# Fitting an antibody to a Roseivivax nickel uptake protein

The target is a Roseivivax protein annotated as a nickel uptake substrate-specific transmembrane region, and the sequence may represent just one domain. Its site spans loops, strands and a helical stretch, mixing acidic side chains with hydrophobic patches.

Target sequence: MIGRRACGFLAIALCSAQSVAAHHFNVYAWTDCQVIEVRATSESGKLAATGDIRLRDDGGNIVGSYDLAPGEATEVPLDGVDLSGGLRVEVQSGPHEDYWQLTQEDIARACAS

Starting antibody Fv: VH: QVQLVQSGAEVKKPGSSVKVSCKASGGNIRLFRISWVRQAPGQGLEWMGWILPSLDVANYAQKFQGRVIITADESSNTAYMELNSLKSEDTAVYYCAKFQAFPSDSKGTAGYAALGIWGQGTMVTVSS VL: DIVLTQTPLSLPVSLGDQASISCRSSQSLLSDNGNSRLHWYLQKPGQSPKLLIYKASNRASGVPDRFSGSGSGTDFTLKISRVEAEDLGVYFCSQTDYKGKVTFGAGTKLELK

This is the structural model for those sequences.
Amino acid sequence: MIGRRACGFLAIALCSAQSVAAHHFNVYAWTDCQVIEVRATSESGKLAATGDIRLRDDGGNIVGSYDLAPGEATEVPLDGVDLSGGLRVEVQSGPHEDYWQLTQEDIARACAS
Amino acid sequence: QVQLVQSGAEVKKPGSSVKVSCKASGGNIRLFRISWVRQAPGQGLEWMGWILPSLDVANYAQKFQGRVIITADESSNTAYMELNSLKSEDTAVYYCAKFQAFPSDSKGTAGYAALGIWGQGTMVTVSS
Amino acid sequence: DIVLTQTPLSLPVSLGDQASISCRSSQSLLSDNGNSRLHWYLQKPGQSPKLLIYKASNRASGVPDRFSGSGSGTDFTLKISRVEAEDLGVYFCSQTDYKGKVTFGAGTKLELK
Repeated sequence: MIGRRACGFLAIALCSAQSVAAHHFNVYAWTDCQVIEVRATSESGKLAATGDIRLRDDGGNIVGSYDLAPGEATEVPLDGVDLSGGLRVEVQSGPHEDYWQLTQEDIARACAS
Repeated sequence: QVQLVQSGAEVKKPGSSVKVSCKASGGNIRLFRISWVRQAPGQGLEWMGWILPSLDVANYAQKFQGRVIITADESSNTAYMELNSLKSEDTAVYYCAKFQAFPSDSKGTAGYAALGIWGQGTMVTVSS
Repeated sequence: DIVLTQTPLSLPVSLGDQASISCRSSQSLLSDNGNSRLHWYLQKPGQSPKLLIYKASNRASGVPDRFSGSGSGTDFTLKISRVEAEDLGVYFCSQTDYKGKVTFGAGTKLELK
């Protein structure tokens, strides 16, 4: 997510060469075929204290909802969901939101012996 | 309420095959992970493998690799376990069981799941 | 491979006794979130196994509070505060690893003396 030139919004010398670096809220997810491990960091690697996890299928339907574990990675079950189109792992923590896409191939590779 | 109902008892000759069915009700099998576990008379439980129907992926215990085939049929809401090249030591009760997630604990995670729902078992006897 | 060792293999009791069953794992079952992936099942005579305790200490739905699980990492205990006739049968500890491979202990037969 990068800063775009905002000359259309702000016509000025204050449009300095150092565009404001946003704090990135970063979501990583992976699976071992039993659980999805979800990590959400709100600054230099610090895990978010609170938040909501939503799993979406390839049709955009919410197929799972969970709370972030406070201050640690959250293990979300790989259960009760249709995996054929992969899963979008969305995390919202206050005003922050990000996602990680687990493809069907990612999940299938994890589930293969 | 999810329930798993298995096919009836079978008597087989050595060298033959058996296919045990596990019909689900109260849920759609494409959303389940189904394990197969067997128990020889007077002995403990032995995991054989599982299937994840929505990915069409099966995983087998090494001991049974090459002899067991686990499948699912979404149209009949039924999982199957086929064991080939039967021997007398394959005489056992065969169970299907569904992987079960649990409510979040105080840390907000479900953790690794257990086999929460079991079929009634199918006795397979292999004798000369 | 993970090996689960149960002791004792046979536990004769009188009704009303306290019972204690041990399970030791050859490797730590502790996950990153501090939970241990150790489960307990009861198989009553003539019945299929039934989940009793999940994640070392959590009672499954409908399990009476006389059952309690404890332990973490490699050493686990199932206790029954007052044995009733319906508690007789074989108790198995079990784990599911990150690849979905399930192992069981050999079982502990709780029986009348």

Binder residues are labelled heavy or light and numbered sequentially along each chain. The structures and binding effects, however plausible, are computed predictions rather than measurements. Each design is compared with its parent, the best design so far.

## CDR-H1, CDR-H2 and CDR-L3

Heavy L31Y enlarges a leucine that lies against target G80, V81 and D82 and shares a backbone hydrogen bond with G80. Is this design predicted to bind more strongly?

Result: No, it appears to bind far more weakly, with no reliable bound structure. The ring may be too bulky for this loop.

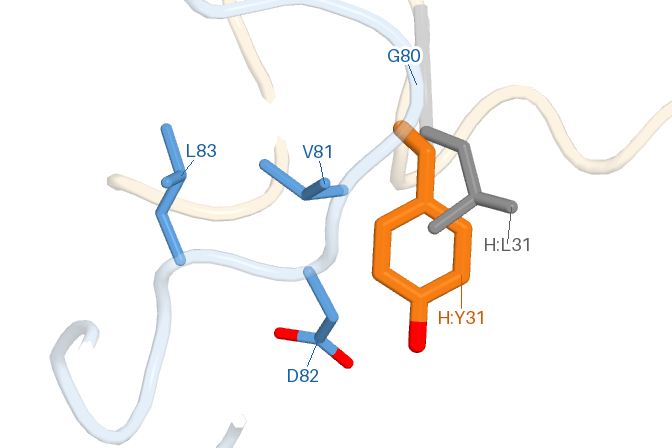
Heavy L31Y is shown with the old side chain gray, the new one orange and target G80 to L83 blue. The close-ups each come from a single predicted structure, whose polar contacts are dashed; the discussion ignores those that don't recur across predictions.

Light Y98D puts a carboxylate in place of a ring resting on target D32. Is predicted binding impaired?

Result: Yes, severely, and the antibody's placement becomes uncertain. Lost packing and repulsion between the two aspartates are plausible causes.

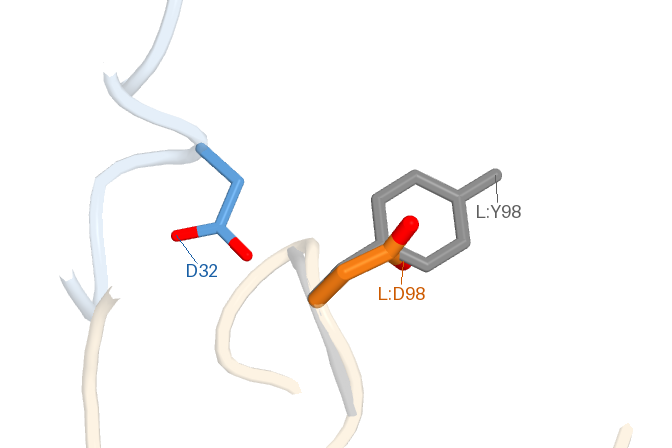
Light Y98D is shown with target D32.

Heavy S54 sits against target D82 and hydrogen-bonds to the backbone of target L83. Is heavy S54K expected to increase affinity?

Result: No; a large decrease is expected, and no convincing complex forms. Although lysine complements the nearby acid, it probably cannot fit where serine's short hydroxyl side chain does.

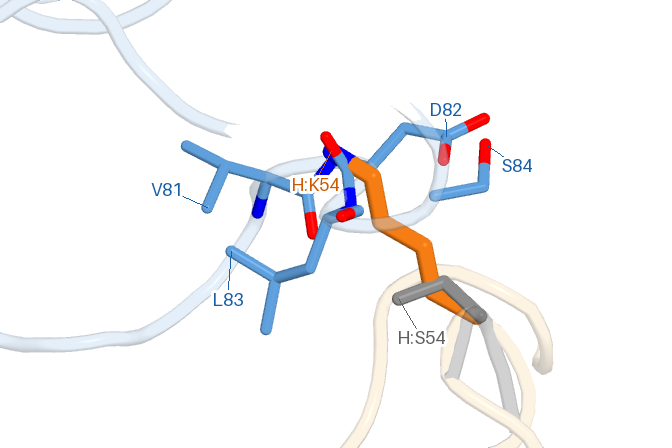
Heavy S54K appears beside target V81 to S84.

Light T96 packs against target Q34. Is light T96D predicted to be affinity-enhancing, affinity-reducing or affinity-neutral?

Result: Affinity-enhancing in the model, so this design becomes the parent. Aspartate hydrogen-bonds to target Q34, whose amide is a natural donor for a carboxylate, and light K99 gains a bond to the backbone of target A112. Both bonds may contribute.

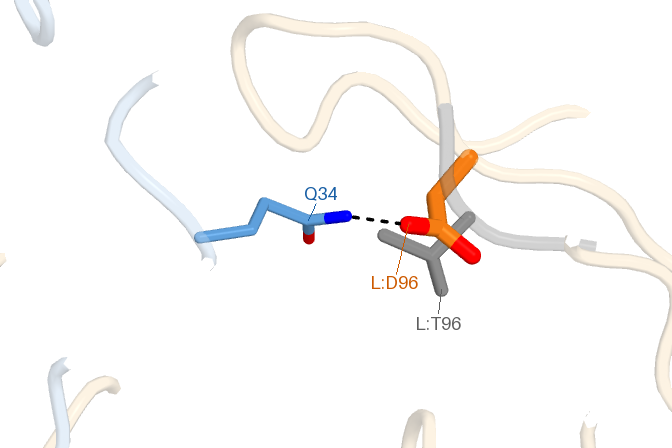
Light T96D is shown with target Q34.

Heavy F32R replaces a phenylalanine that has no persistent contact with the target. Is this design predicted to bind more strongly?

Result: No, it appears to bind much more weakly and has no dependable pose. Direct contacts do not explain this; the ring may support the shape of CDR-H1.

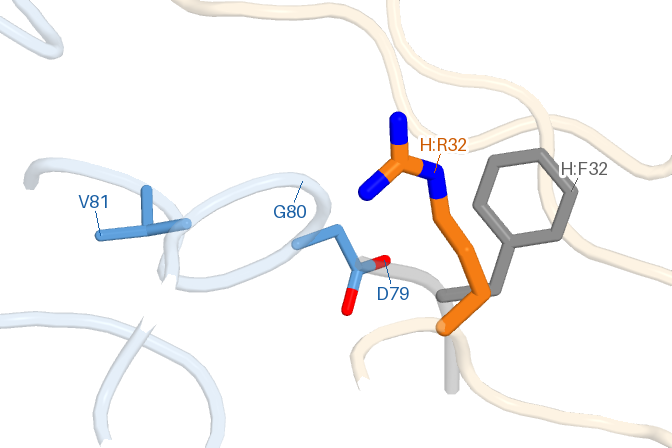
Heavy F32R appears with target D79, G80 and V81.

In the parent, light K99 hydrogen-bonds to the backbone of target A110 and A112. Is modelled binding impaired by light K99L?

Result: Yes, greatly, leaving the complex poorly defined. Leucine has no amino group on its side chain to offer backbone carbonyls, which likely costs an anchor.

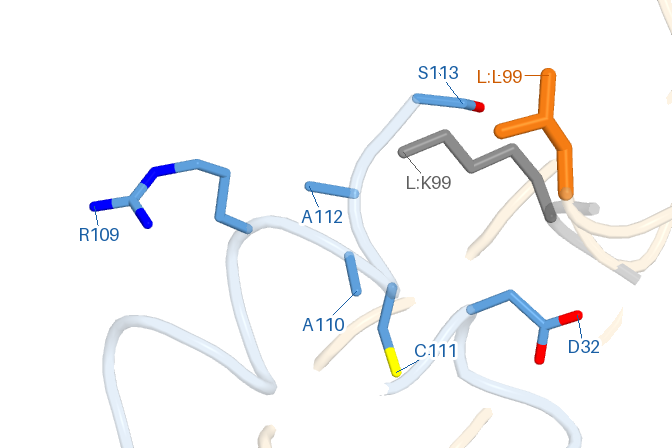
Light K99L is shown with target D32 and R109 to S113.

Heavy V57 rests on target C111, while heavy S104 in CDR-H3 only grazes target Y66. Are heavy V57R and S104G together expected to increase affinity?

Result: No; a steep decrease is expected, with no trustworthy bound arrangement. Arginine may suit the nonpolar contact poorly, or glycine may loosen CDR-H3. The two effects cannot be separated.

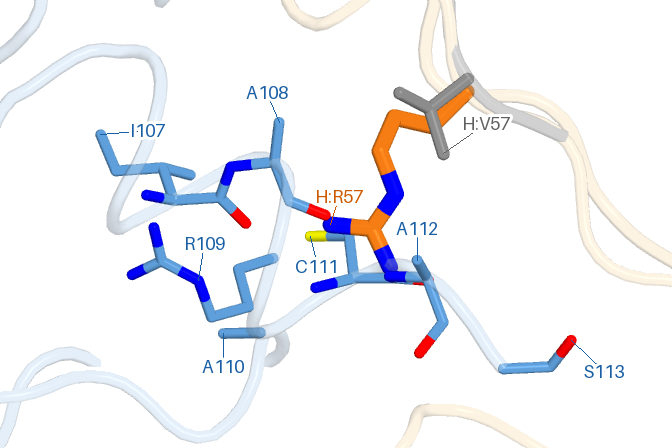
Heavy V57R appears beside target I107 to S113.

Heavy V57L alone lengthens the side chain that meets target C111. Is its predicted effect affinity-enhancing, affinity-reducing or affinity-neutral?

Result: Affinity-enhancing, as computed, and the mutation is carried forward. Leucine reaches both target C111 and A112, suggesting that extra nonpolar reach suits this patch. Light D96 also adds a backbone hydrogen bond to target Q34, although heavy L55 loses contact with target I107.

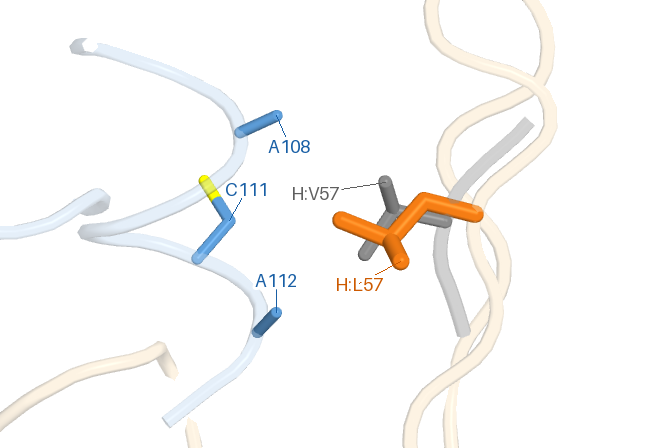
Heavy V57L is shown with target A108, C111 and A112.

Light Y98G removes the side chain lying against target D32. Is this design predicted to bind more strongly?

Result: No, it appears to bind more weakly. Glycine scarcely reaches target D32, and light D96 loses its backbone bond to target Q34. Since both glycine and aspartate fare worse here, the ring itself probably helps.

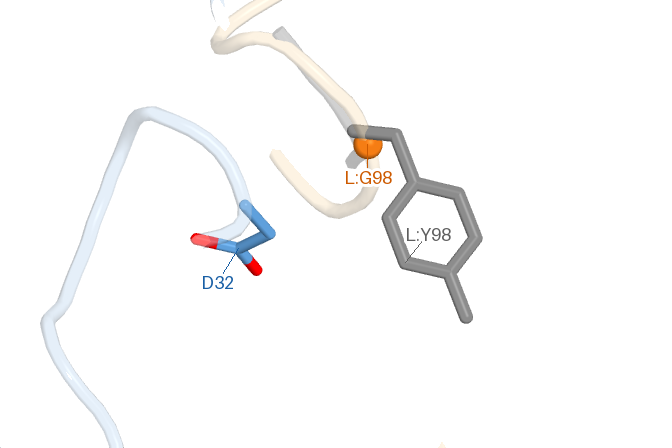
Light Y98G appears with target D32.

Heavy L31N places a similarly sized polar residue where leucine meets target G80, V81 and D82. Is predicted binding impaired?

Result: No, it is roughly preserved, and the parent stays unchanged. Asparagine keeps the backbone bond to target G80 and adds bonds to the backbone of V81 and D82, while light N35 gains one to target E75. Packing against target G80 and the backbone bond from light D96 to target Q34 disappear, perhaps cancelling the gains.

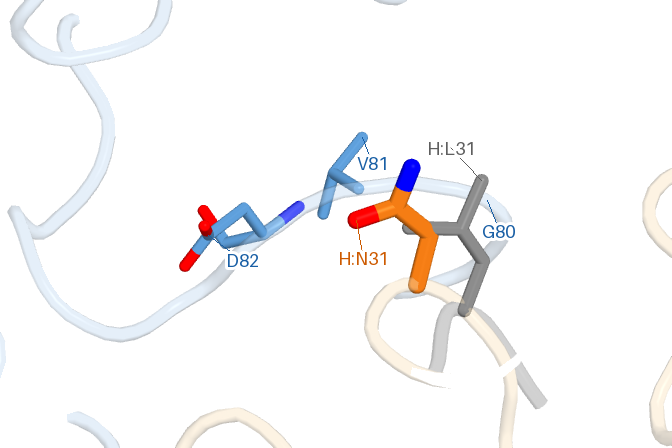
Heavy L31N is shown with target G80, V81 and D82.

## CDR-H3 and the surrounding loops

Heavy N59 brushes target C111, and heavy F99 makes only faint contact with target Q34 and D79. Are heavy N59L and F99K together expected to increase affinity?

Result: No; a large decrease is expected, and the binding geometry is unresolved. Such slight contacts explain little. The ring may brace CDR-H3, but either mutation could be responsible.

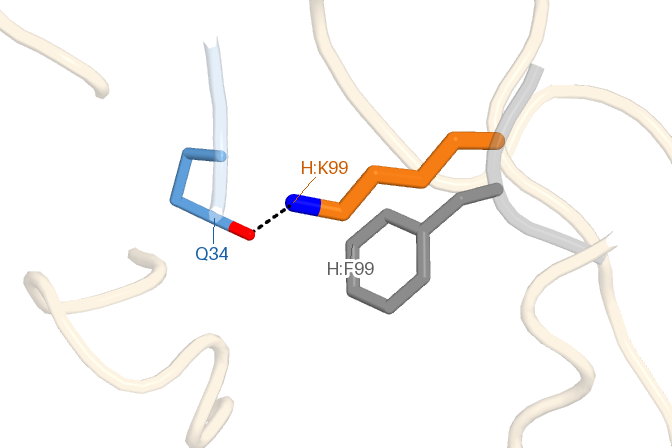
Heavy F99K appears with target Q34.

Light K55D reverses a charge just within reach of target E75. Is it predicted to enhance affinity, reduce it or be neutral?

Result: Strongly affinity-reducing in the model, with no credible docking. Aspartate would likely repel the glutamate that lysine attracts.

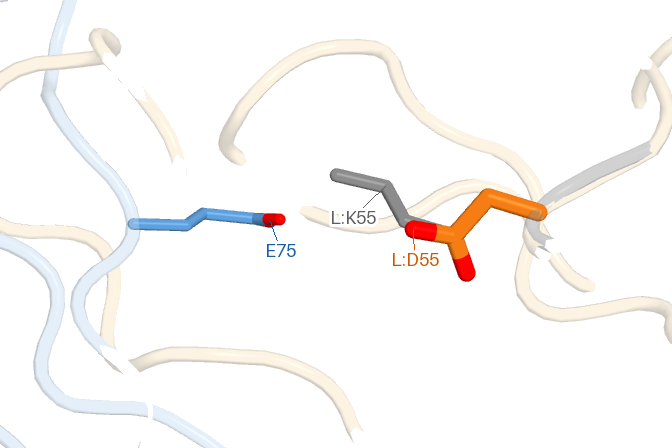
Light K55D is shown with target E75.

Heavy F99Y adds a hydroxyl to the ring skimming target Q34 and D79. Is this design predicted to bind more strongly?

Result: Yes, it appears to bind more strongly and becomes the parent. Tyrosine's own contacts remain marginal and do not explain the gain. Heavy G108 acquires a backbone-to-backbone hydrogen bond with target D67, so CDR-H3 may settle differently.

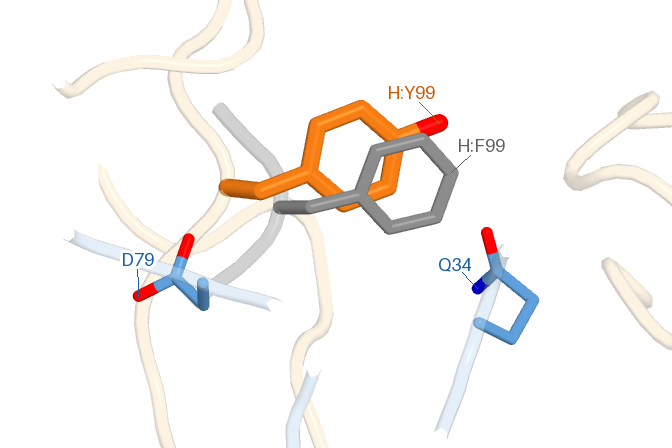
Heavy F99Y appears with target Q34 and D79.

Heavy S54 touches target D82 and bonds to the backbone of L83, while light D32 lies near the like-charged target E37. Is predicted binding impaired by heavy S54D with light D32S?

Result: Yes, badly, and no clear binding mode remains. A new acid beside target D82 may outweigh any relief near E37, though neither mutation is tested alone.

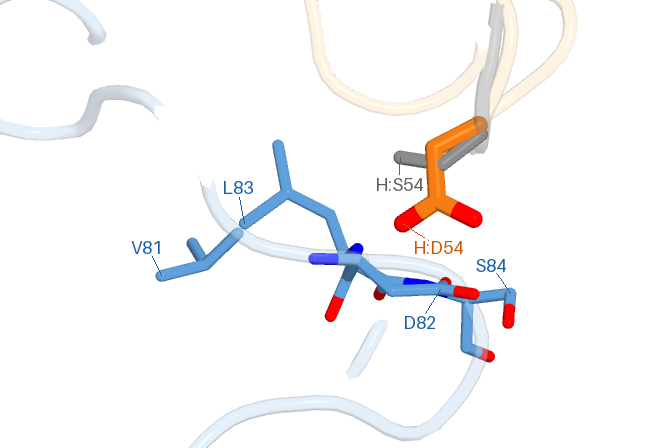
Heavy S54D is shown with target V81 to S84.

Heavy S54Y replaces the same serine at target D82 and L83, and heavy G111Y replaces a glycine lightly touching target E75 and P77. Is the pair expected to increase affinity?

Result: No; a sharp decrease is expected, without a reliable complex. Either ring could crowd a position suited to a small residue.

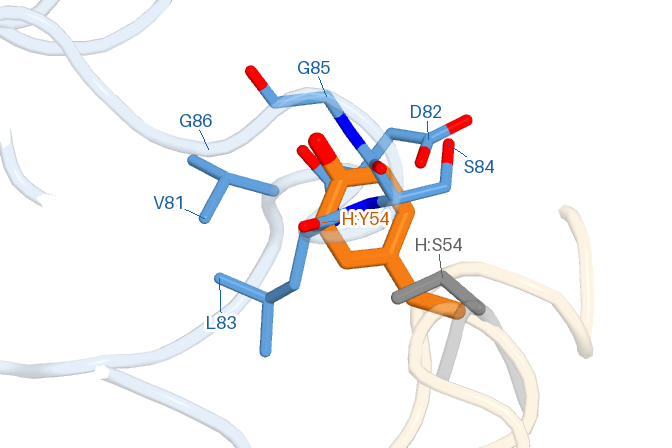
Heavy S54Y appears beside target V81 to G86.

Heavy L31N, at the contact with target G80 to D82, now comes with heavy A110Y, where alanine hardly meets target Y66, T74 and E75. Is the pair predicted to be affinity-enhancing, affinity-reducing or affinity-neutral?

Result: Affinity-enhancing by prediction, and both mutations are kept. Heavy N31 retains leucine's contacts and adds a hydrogen bond to the backbone of target D82. Heavy Y110 lies against target Y66 and P77 and bonds to the backbone of D67. Heavy Y99 now packs against target L78 and bonds to the backbone of Q34 and L78, while heavy G108 and Y112 lose their bonds to target D67 and Q34, respectively.

Heavy L31N is neutral in an earlier parent, which hints that the new ring's broad packing matters, but no design isolates heavy A110Y.

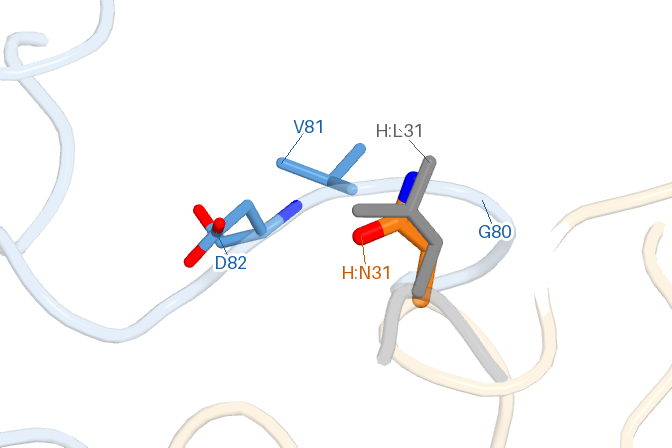
Heavy L31N appears with target G80, V81 and D82.

## The whole interface

This last design is the best overall and is predicted to bind far better than the start. It carries heavy L31N, V57L, F99Y and A110Y, plus light T96D.

Final sequence: VH: QVQLVQSGAEVKKPGSSVKVSCKASGGNIRNFRISWVRQAPGQGLEWMGWILPSLDLANYAQKFQGRVIITADESSNTAYMELNSLKSEDTAVYYCAKYQAFPSDSKGTYGYAALGIWGQGTMVTVSS VL: DIVLTQTPLSLPVSLGDQASISCRSSQSLLSDNGNSRLHWYLQKPGQSPKLLIYKASNRASGVPDRFSGSGSGTDFTLKISRVEAEDLGVYFCSQDDYKGKVTFGAGTKLELK

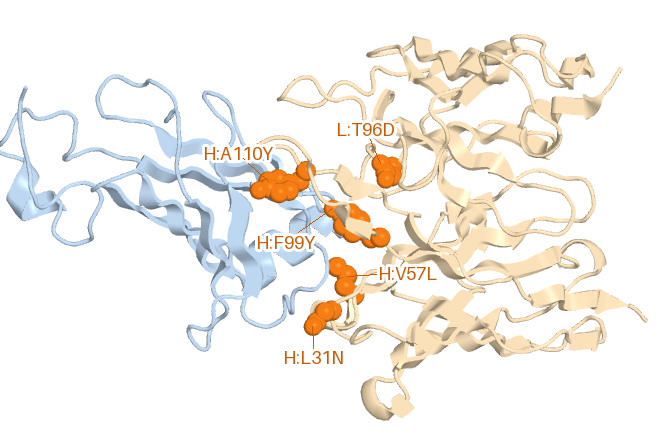
The final complex shows the target in pale blue, the binder in pale orange and the mutated side chains as orange spheres.

The predictions favor positive charges facing the target's acids. Heavy R30 pairs with target D82, heavy K98 with target D79, light R37 with target D32 and E75, and light K55 with target E75. Nonpolar side chains suit the patch around target C33, L83 and C111, which heavy W50, L52, L55 and L57 cover.

They also favor compact hydrogen-bonding residues: serine at heavy 54 and aspartate at light 96. Heavy 31 accepts leucine or asparagine. In CDR-H3, tyrosines at heavy 99, 110 and 112 supply both packing and hydrogen bonds.

The predictions argue against tyrosine at heavy 31, larger residues at heavy 54, and acids at light 55 or 98. They also favor keeping heavy F32 and light Y98 and K99, even though none makes a steady target contact in the final model.